# Mutating a minibinder against a WYL domain-containing protein

The target is a WYL domain-containing protein from Bacillota, possibly just one domain of it. The binder is a 67-residue miniprotein.

Target sequence: MLRVSNQKDNNDDIKIKRLYADDVGICGKVIIIQNAMNKNVNVKIRYNSKQEILNKEIPPVKIVKFIDKNLFYLISIENGELAYYRINRIIDIKLTKTKSIVSDEDLKLLDIFDYGYHICNRH

Starting binder: MRKEIFRKIKPNESDKANLEILKKAIELGGDVTFRSVEKNGYPVAFEFTASLDEEGYEELLELIKRQ

In silico complex, binder last:
Amino acid sequence: MLRVSNQKDNNDDIKIKRLYADDVGICGKVIIIQNAMNKNVNVKIRYNSKQEILNKEIPPVKIVKFIDKNLFYLISIENGELAYYRINRIIDIKLTKTKSIVSDEDLKLLDIFDYGYHICNRH
Amino acid sequence: MRKEIFRKIKPNESDKANLEILKKAIELGGDVTFRSVEKNGYPVAFEFTASLDEEGYEELLELIKRQ
């Protein structure tokens, strides 16, 4: 069973910084992501997927934590669908000044995180 | 004229000073990149760069000197 922490305000929360202070790599990436979300701007990432290195500019829309594991994901919405990036696989991240363009309708996709839904309920 | 600050951070250290410098650089309007330096697929260091105007650069240097 996969559980997801839906604490959007915790992206700016000092508690997240304290919990992962000994992992500066995670903390540094989260600082950039939180600022990008607050400013509604894209981030540029170099990402190690299992098959290839991806270079993408994406709109960050949420950080989620799997409660049973120490795994943090950056959630984006791309082409009308949720995209998931494990933060520890983000090699480089750059804060941009490009405004994120995500429709209000597409933002409703994030509602699945409000109730701790299992990921297997997604189509 | 833009000026650049570069910081290298060792893994597995609590480096609150460098994280505070990173946050200040963003607050000052810096163009910021954070990266993992890897050898054989494992992080051996982390780095960030911040590009700032002269006023922001001087403020960030003052924060660094107080560390």
């Amino acid at each position: 069973m996969l559980r997801v922490s839906n604490q959007k305000d915790n992206n700016d929360d000092i508690k997240i910084k304290r919990l992962y202070a000994d992992d500066v790599g995670i903390c540094g990436k989260v600082i950039i992501i939180q600022n990008a979300m607050n400013k509604n701007v894209n981030v540029k990432i170099r990402y190690n997927s299992k098959q290839e290195i991806l270079n993408k500019e994406i709109p960050p829309v949420k950080i989620v934590k799997f409660i049973d594991k120490n795994l943090f994901y950056l959630i984006s919405i791309e082409n009308g669908e949720l995209a998931y990036y494990r933060i520890n696989r983000i090699i480089d991240i750059k804060l941009t000044k490009t405004k994120s363009i995500v429709s209000d309708e597409d933002l409703k996709l994030l509602d699945i995180f409000d109730y701790g839904y299992h990921i297997c309920n997604r189509h | 004229m833009r000026k650049e600050i570069f910081r290298k951070i060792k893994p597995n250290e609590s480096d609150k000073a460098n994280l505070e410098i990173l946050k200040k650089a963003i607050e000052l309007g810096g163009d910021v990149t954070f990266r993992s330096v890897e050898k054989n697929g494992y992080p051996v260091a982390f780095e960030f760069t911040a590009s700032l105007d002269e006023e922001g650069y001087e403020e960030l240097l003052e924060l660094i000197k107080r560390q």

The site combines the target's helical surface from V24 to N35 with its strand from I91 to L95. Nothing here is measured in a lab: structures and outcomes alike are computed predictions.

Each step mutates the parent, the best design so far. Residues belong to the binder unless marked as the target's.

## Step 1: K23D/F34L/S36F

Problem: What follows from K23D in the first helix with F34L/S36F in the second strand?

Solution: The variant ranks far lower and cannot be placed reliably. In the parent, K23 rests on target I31, F34 covers target G25, G28 and K29, and the backbones of F34 and S36 pair with the target strand. Any of these could be disturbed.

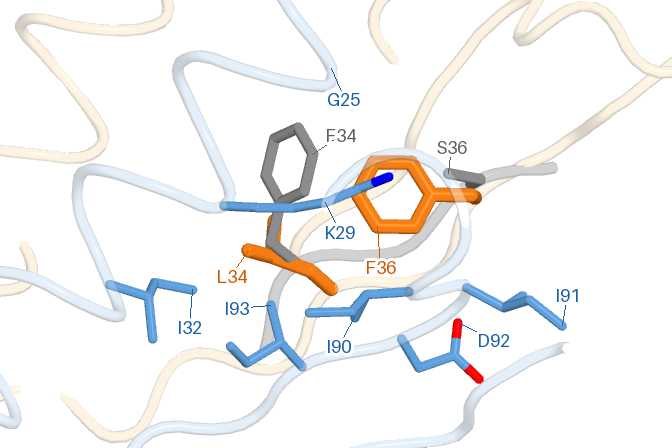
F34L/S36F overlaid on the parent's pose near target G25, K29 and I91, with old side chains gray, new ones orange and target residues blue. The close-ups each come from a single predicted structure, whose polar contacts are dashed; the text follows the consensus of the predictions, so the two can differ.

## Step 2: N12H/L22R/F34M

Problem: How do N12H/L22R/F34M fare?

Solution: Predicted binding is much worse, with no dependable pose. N12 only grazes the target, but L22 lies against target G28 and I31, a nonpolar patch that probably suits arginine poorly. Methionine also lacks the flat ring of F34.

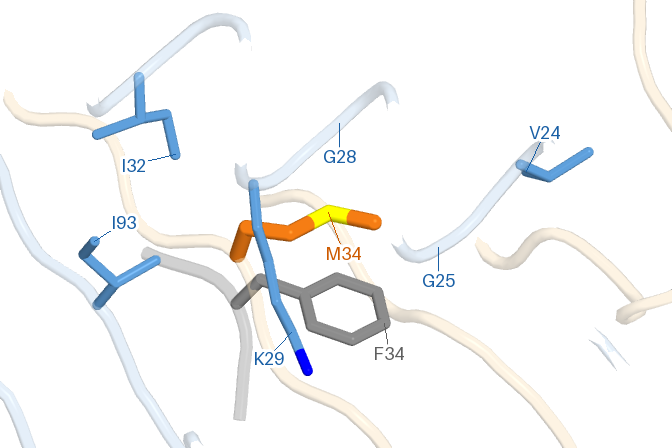
F34M with target G25, G28 and K29.

## Step 3: K16R/K23N/D31N

Problem: What do the conservative-looking K16R/K23N/D31N do?

Solution: They are predicted to diminish binding sharply. R16 reaches target I14, but N23 hardly meets target I31, and neutral N31 gives up the salt bridge to target K97. Those losses plausibly outweigh the gain.

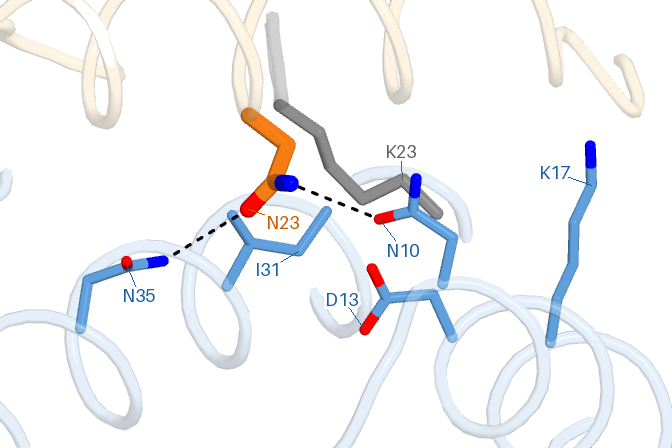
K23N with target I31 and N35.

## Step 4: I9V/L22F/I26V

Problem: Does the hydrophobic reshuffle I9V/L22F/I26V help?

Solution: It falls far behind in the prediction. V9 still touches target V24 and F22 adds target I32, but the shorter V26 loses target L95. L19 and K23 also leave target I31, suggesting that the helix sits less snugly.

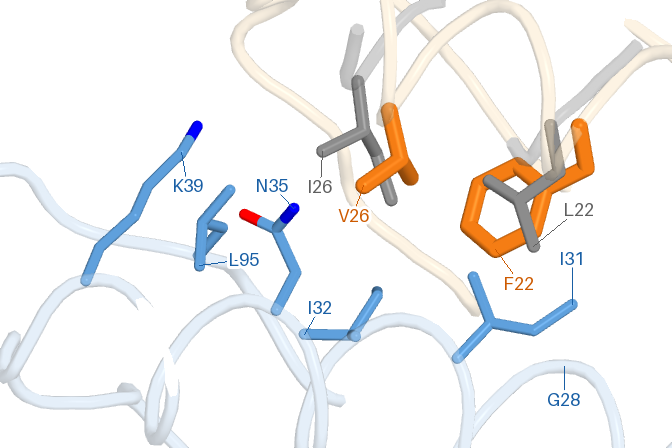
L22F/I26V with target G28, I31, N35 and L95.

## Step 5: L19Y/I26L/V32I

Problem: Where does L19Y/I26L/V32I rank?

Solution: It ranks far below the parent. Y19 trades leucine's packing against target V24 for a hydrogen bond to that residue's backbone. I32 keeps its strand pairing and gains target I32, while L26 loses target L95. The added contacts may not make up for a poorer fit.

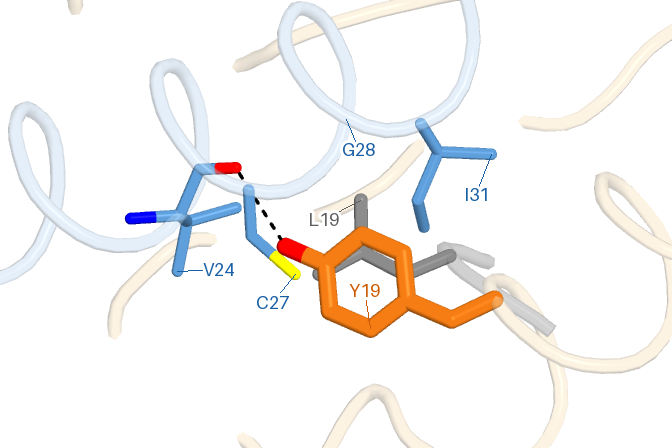
L19Y with target V24, C27, G28 and I31.

## Step 6: K23Y/T33I/R35Q

Problem: What is the effect of K23Y/T33I/R35Q?

Solution: The variant underperforms heavily in silico, and its placement is uncertain. The parent's T33 lies against target K94, and R35 forms a salt bridge with target D92. Glutamine cannot supply that charge, though the other mutations could matter as much.

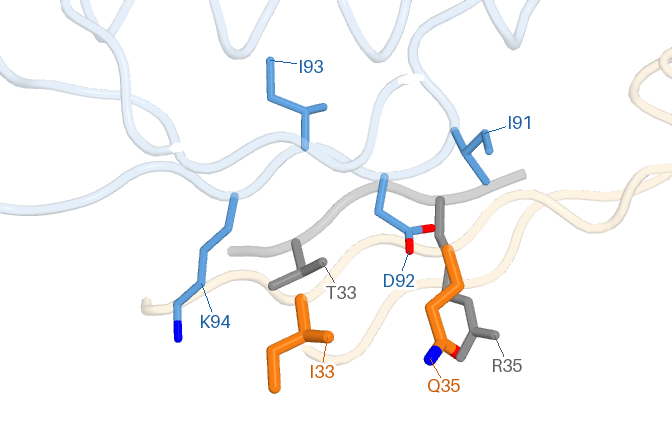
T33I/R35Q overlaid on the parent's pose near target D92 and K94.

## Step 7: L22W/T33E/S36F

Problem: How does the interface respond to L22W/T33E/S36F?

Solution: Binding is predicted to be far worse, and no trustworthy pose emerges. Glutamate might complement target K94, but tryptophan may crowd target G28 and I31, and phenylalanine may not fit where serine pairs with target I91.

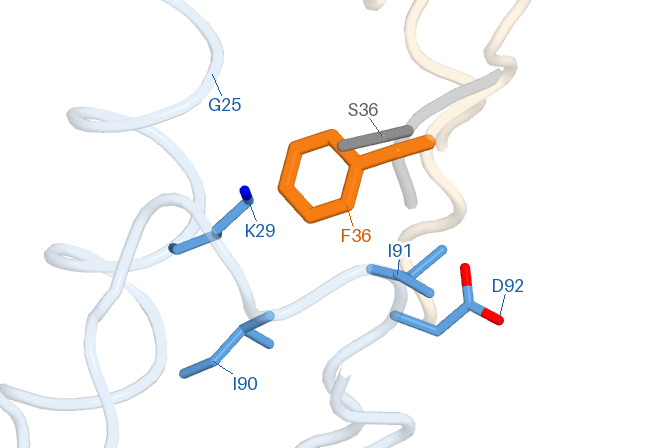
S36F overlaid on the parent's pose near target K29, I90 and I91.

## Step 8: E13L/S14M/S36D

Problem: What happens when loop mutations E13L/S14M join S36D?

Solution: The design ranks lower. D36 keeps the backbone bond to target I91 and adds a salt bridge to target K29. M14 reaches target C27, which L19 loses, and position 13 stays peripheral. These contacts do not clearly explain the drop.

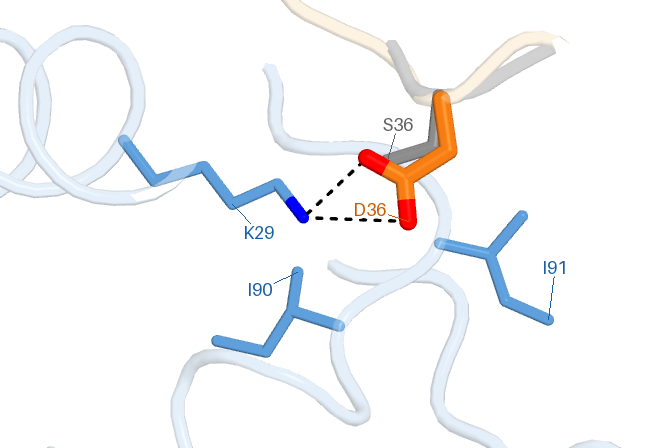
S36D with target K29, I90 and I91.

## Step 9: S14A/K23Q/F46Y

Problem: How does S14A/K23Q/F46Y compare with the parent?

Solution: It is predicted to bind better and becomes the parent, carrying all three mutations forward. Q23 exchanges lysine's contact with target I31 for a hydrogen bond to target N35, an amide-to-amide match. Y46, in the third strand, still covers target V24 and G25, while A14 makes no lasting contact. The hydrogen bond is a plausible contributor, but is not tested alone.

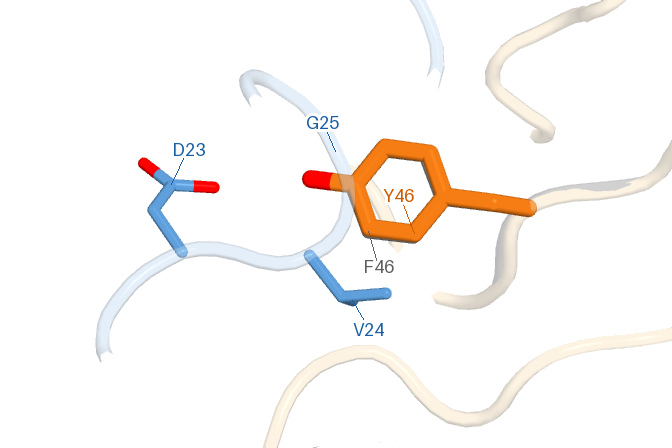
F46Y with target D23, V24 and G25.

## Step 10: K10L/E13Q/F34N

Problem: What do K10L/E13Q/F34N bring?

Solution: They are predicted to diminish binding greatly. N34 keeps its strand pairing and hydrogen-bonds to target K29, but leaves target G25. Positions 9, 10 and 13 all lose touch with target V24. A small amide seems a poor substitute for a ring over glycines.

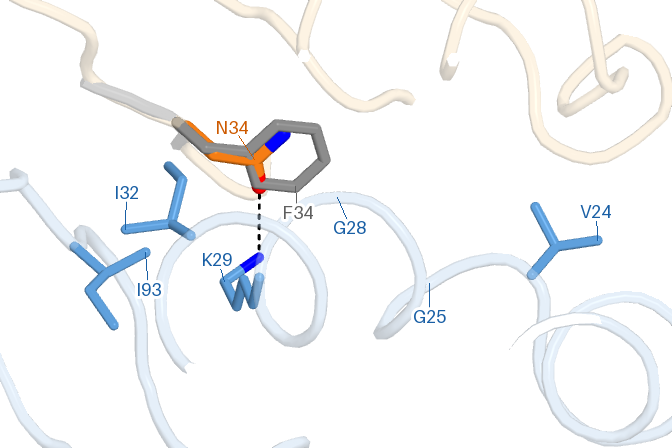
F34N with target G25, G28, K29 and I93.

## Step 11: L19Y/R35N/S36L

Problem: Where does L19Y/R35N/S36L land?

Solution: It ranks far lower, without a credible pose. In this parent, S36 hydrogen-bonds to target K29, which a leucine side chain cannot do. The contacts of L19 with target V24, C27 and I31, and of R35 with target D92, are also at risk.

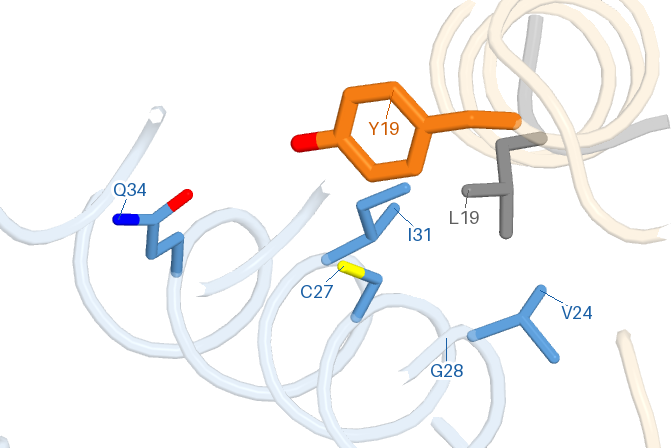
L19Y overlaid on the parent's pose near target V24, C27 and I31.

## Step 12: F34S/R35F/E38A

Problem: What comes of F34S/R35F/E38A, all in the second strand?

Solution: The variant trails far behind in the prediction, its position unresolved. E38 only brushes target I91, so likelier causes are the loss of the ring over target G25 and G28 and of the positive charge beside target D92.

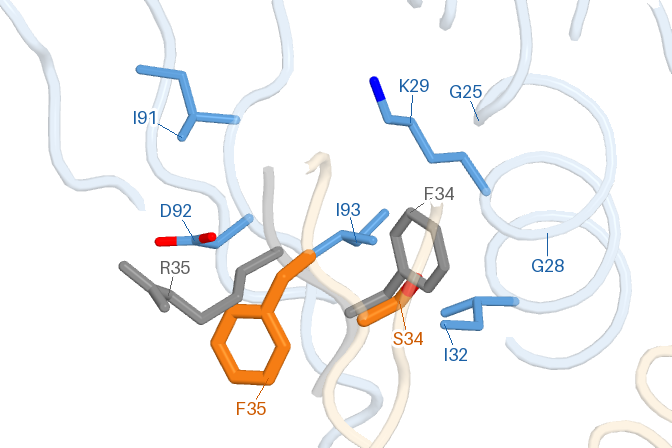
F34S/R35F with target G25, G28 and D92.

## Step 13: E13T/F34L/R35H

Problem: How does E13T/F34L/R35H perform?

Solution: It underperforms in silico. L34 keeps target G28 and K29 and adds target I93, but misses target G25. H35 hydrogen-bonds to target D92, and T13 remains marginal. S36 loses target K29 and Y46 loses target V24, hinting at a looser hold on the target helix.

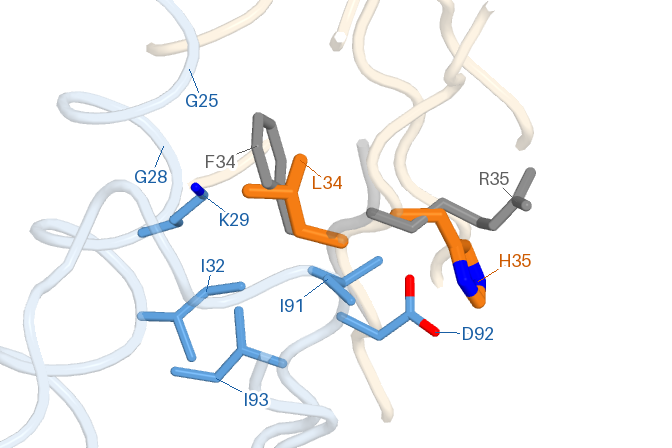
F34L/R35H with target G25, G28, D92 and I93.

## Step 14: R35F/Y46F/E62S

Problem: What is the result of R35F/Y46F/E62S?

Solution: The design is predicted to bind worse. F35 touches target D92 but offers it no charge, and S36 shifts from target K29 toward target I91. F46 keeps tyrosine's contacts, and position 62 has no steady ones. The lost polar interactions may be responsible.

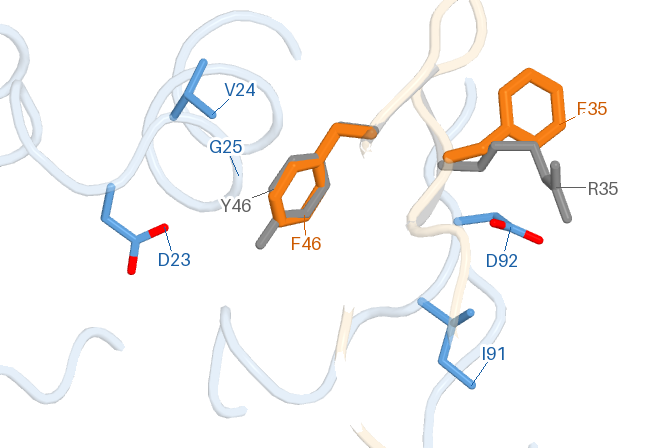
R35F/Y46F with target V24, G25 and D92.

## Step 15: N12G/E13K/L63F

Problem: What do loop mutations N12G/E13K do together with L63F in the second helix?

Solution: The variant comes out ahead in the prediction, and all three pass into the new parent. Where N12 has no stable contact, G12 forms a backbone hydrogen bond with target V24, perhaps because glycine lets the loop bend closer. K13 lightly touches target A21, D22 and V24, and should suit the acidic D22 better than glutamate. F63 makes no steady contact. Their separate effects are unknown.

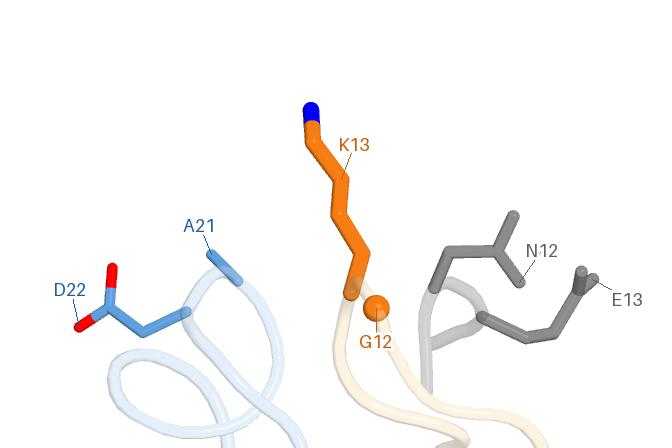
N12G/E13K with target A21 and D22.

## Step 16: A14V/G29A/E38F

Problem: What does A14V/G29A/E38F change?

Solution: It ranks about level, so the parent stays. V14 keeps the backbone bond that A14 now makes to target D22 and adds contact with target L19. F38 settles against target I91, while position 29 still just skims target K97. Losing the D31 salt bridge to target K97 and the S36 bond to target K29 may cancel the gains.

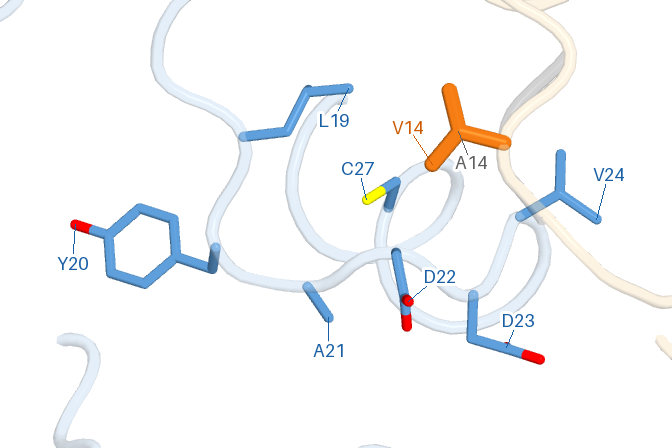
A14V with target L19 and D22.

## Step 17: K10R/I26Y/Y46F

Problem: How do K10R/I26Y/Y46F affect the design?

Solution: Predicted binding falls steeply, and the pose becomes unreliable. K10 is peripheral and Y46F removes only a hydroxyl. I26, however, nestles among target I32, N35 and L95, where tyrosine may fit badly.

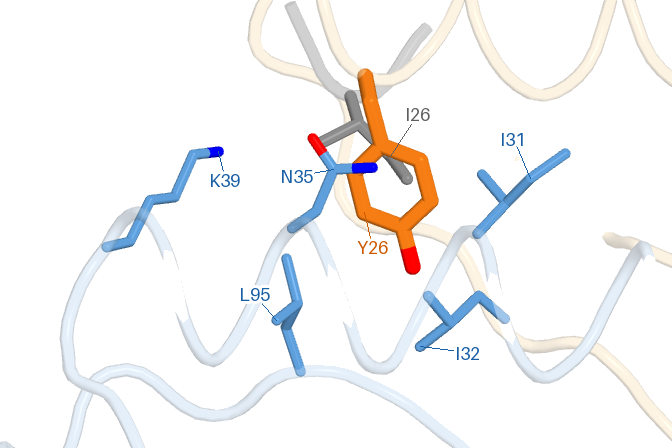
I26Y with target I32, N35 and L95.

## Step 18: I26Y/F34Y/Y46F

Problem: What about the aromatic set I26Y/F34Y/Y46F?

Solution: It ranks far lower, with no convincing placement. F34Y adds a hydroxyl to the ring lying over target G25 and G28, possibly without room for it. Since I26Y/Y46F also feature in the previous step's drop, F34Y cannot be singled out.

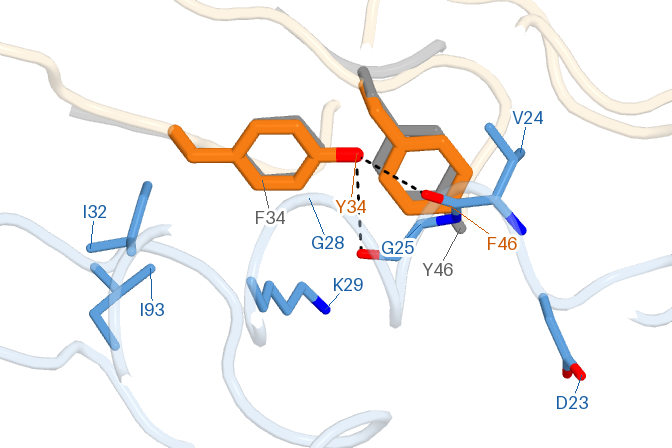
F34Y/Y46F with target V24, G25 and G28.

## Step 19: G12Y/F34S/Y46F

Problem: How does G12Y/F34S/Y46F turn out?

Solution: It is predicted to bind much worse. Y12 loses glycine's backbone bond to target V24. S34 hydrogen-bonds to target I93 but no longer covers the target helix. F46 leaves target V24 for the vacated G25, G28 and K29, apparently without compensating.

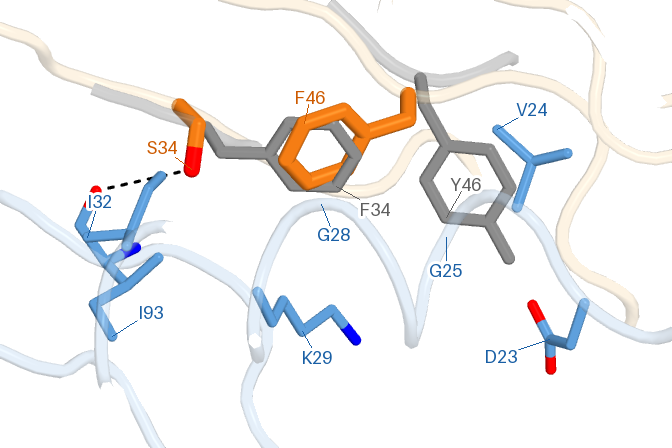
F34S/Y46F with target V24, G25, G28 and I93.

## What this target wants

The best design comes from step 15. It carries N12G/E13K/S14A/K23Q/F46Y/L63F and ranks far higher than the start, with a confidently predicted interface.

Final binder: MRKEIFRKIKPGKADKANLEILQKAIELGGDVTFRSVEKNGYPVAYEFTASLDEEGYEELLEFIKRQ

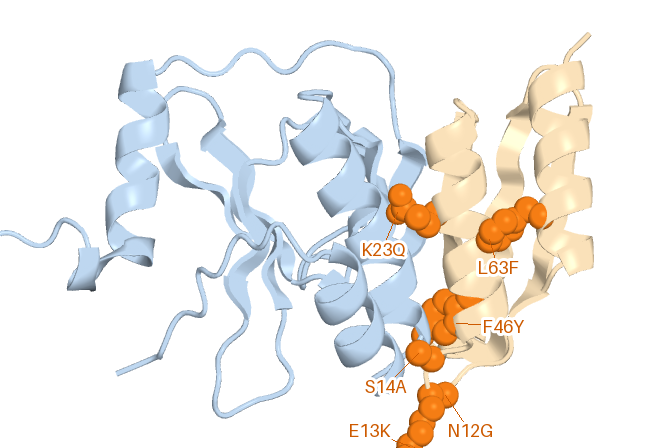
The final complex, with the target pale blue, the binder pale orange and side chains that differ from the start as orange spheres.

Because mutations always come in groups, individual preferences are inferences. The predictions favor a strand whose V32, F34 and S36 backbones pair with target L95, I93 and I91. They favor phenylalanine at 34 and an aromatic, here tyrosine, at 46, probably because target G25 and G28 leave flat space for rings. Aliphatic I9, L19, L22 and I26 cover the hydrophobic surface formed by target V24, I31, I32 and L95.

Around this core, the predictions favor polar partners: Q23 for target N35, D31 for target K97, R35 beside target D92 and a small S36 for target K29. In the loop, G12 and A14 offer backbone bonds to target V24 and D22, with K13 nearby.

The changes to avoid are replacing F34, putting aromatics at 19, 22 or 26, adding bulk at 36, and removing the charge at 31 or 35. Every variant with such a change ranks lower, even when it gains contacts.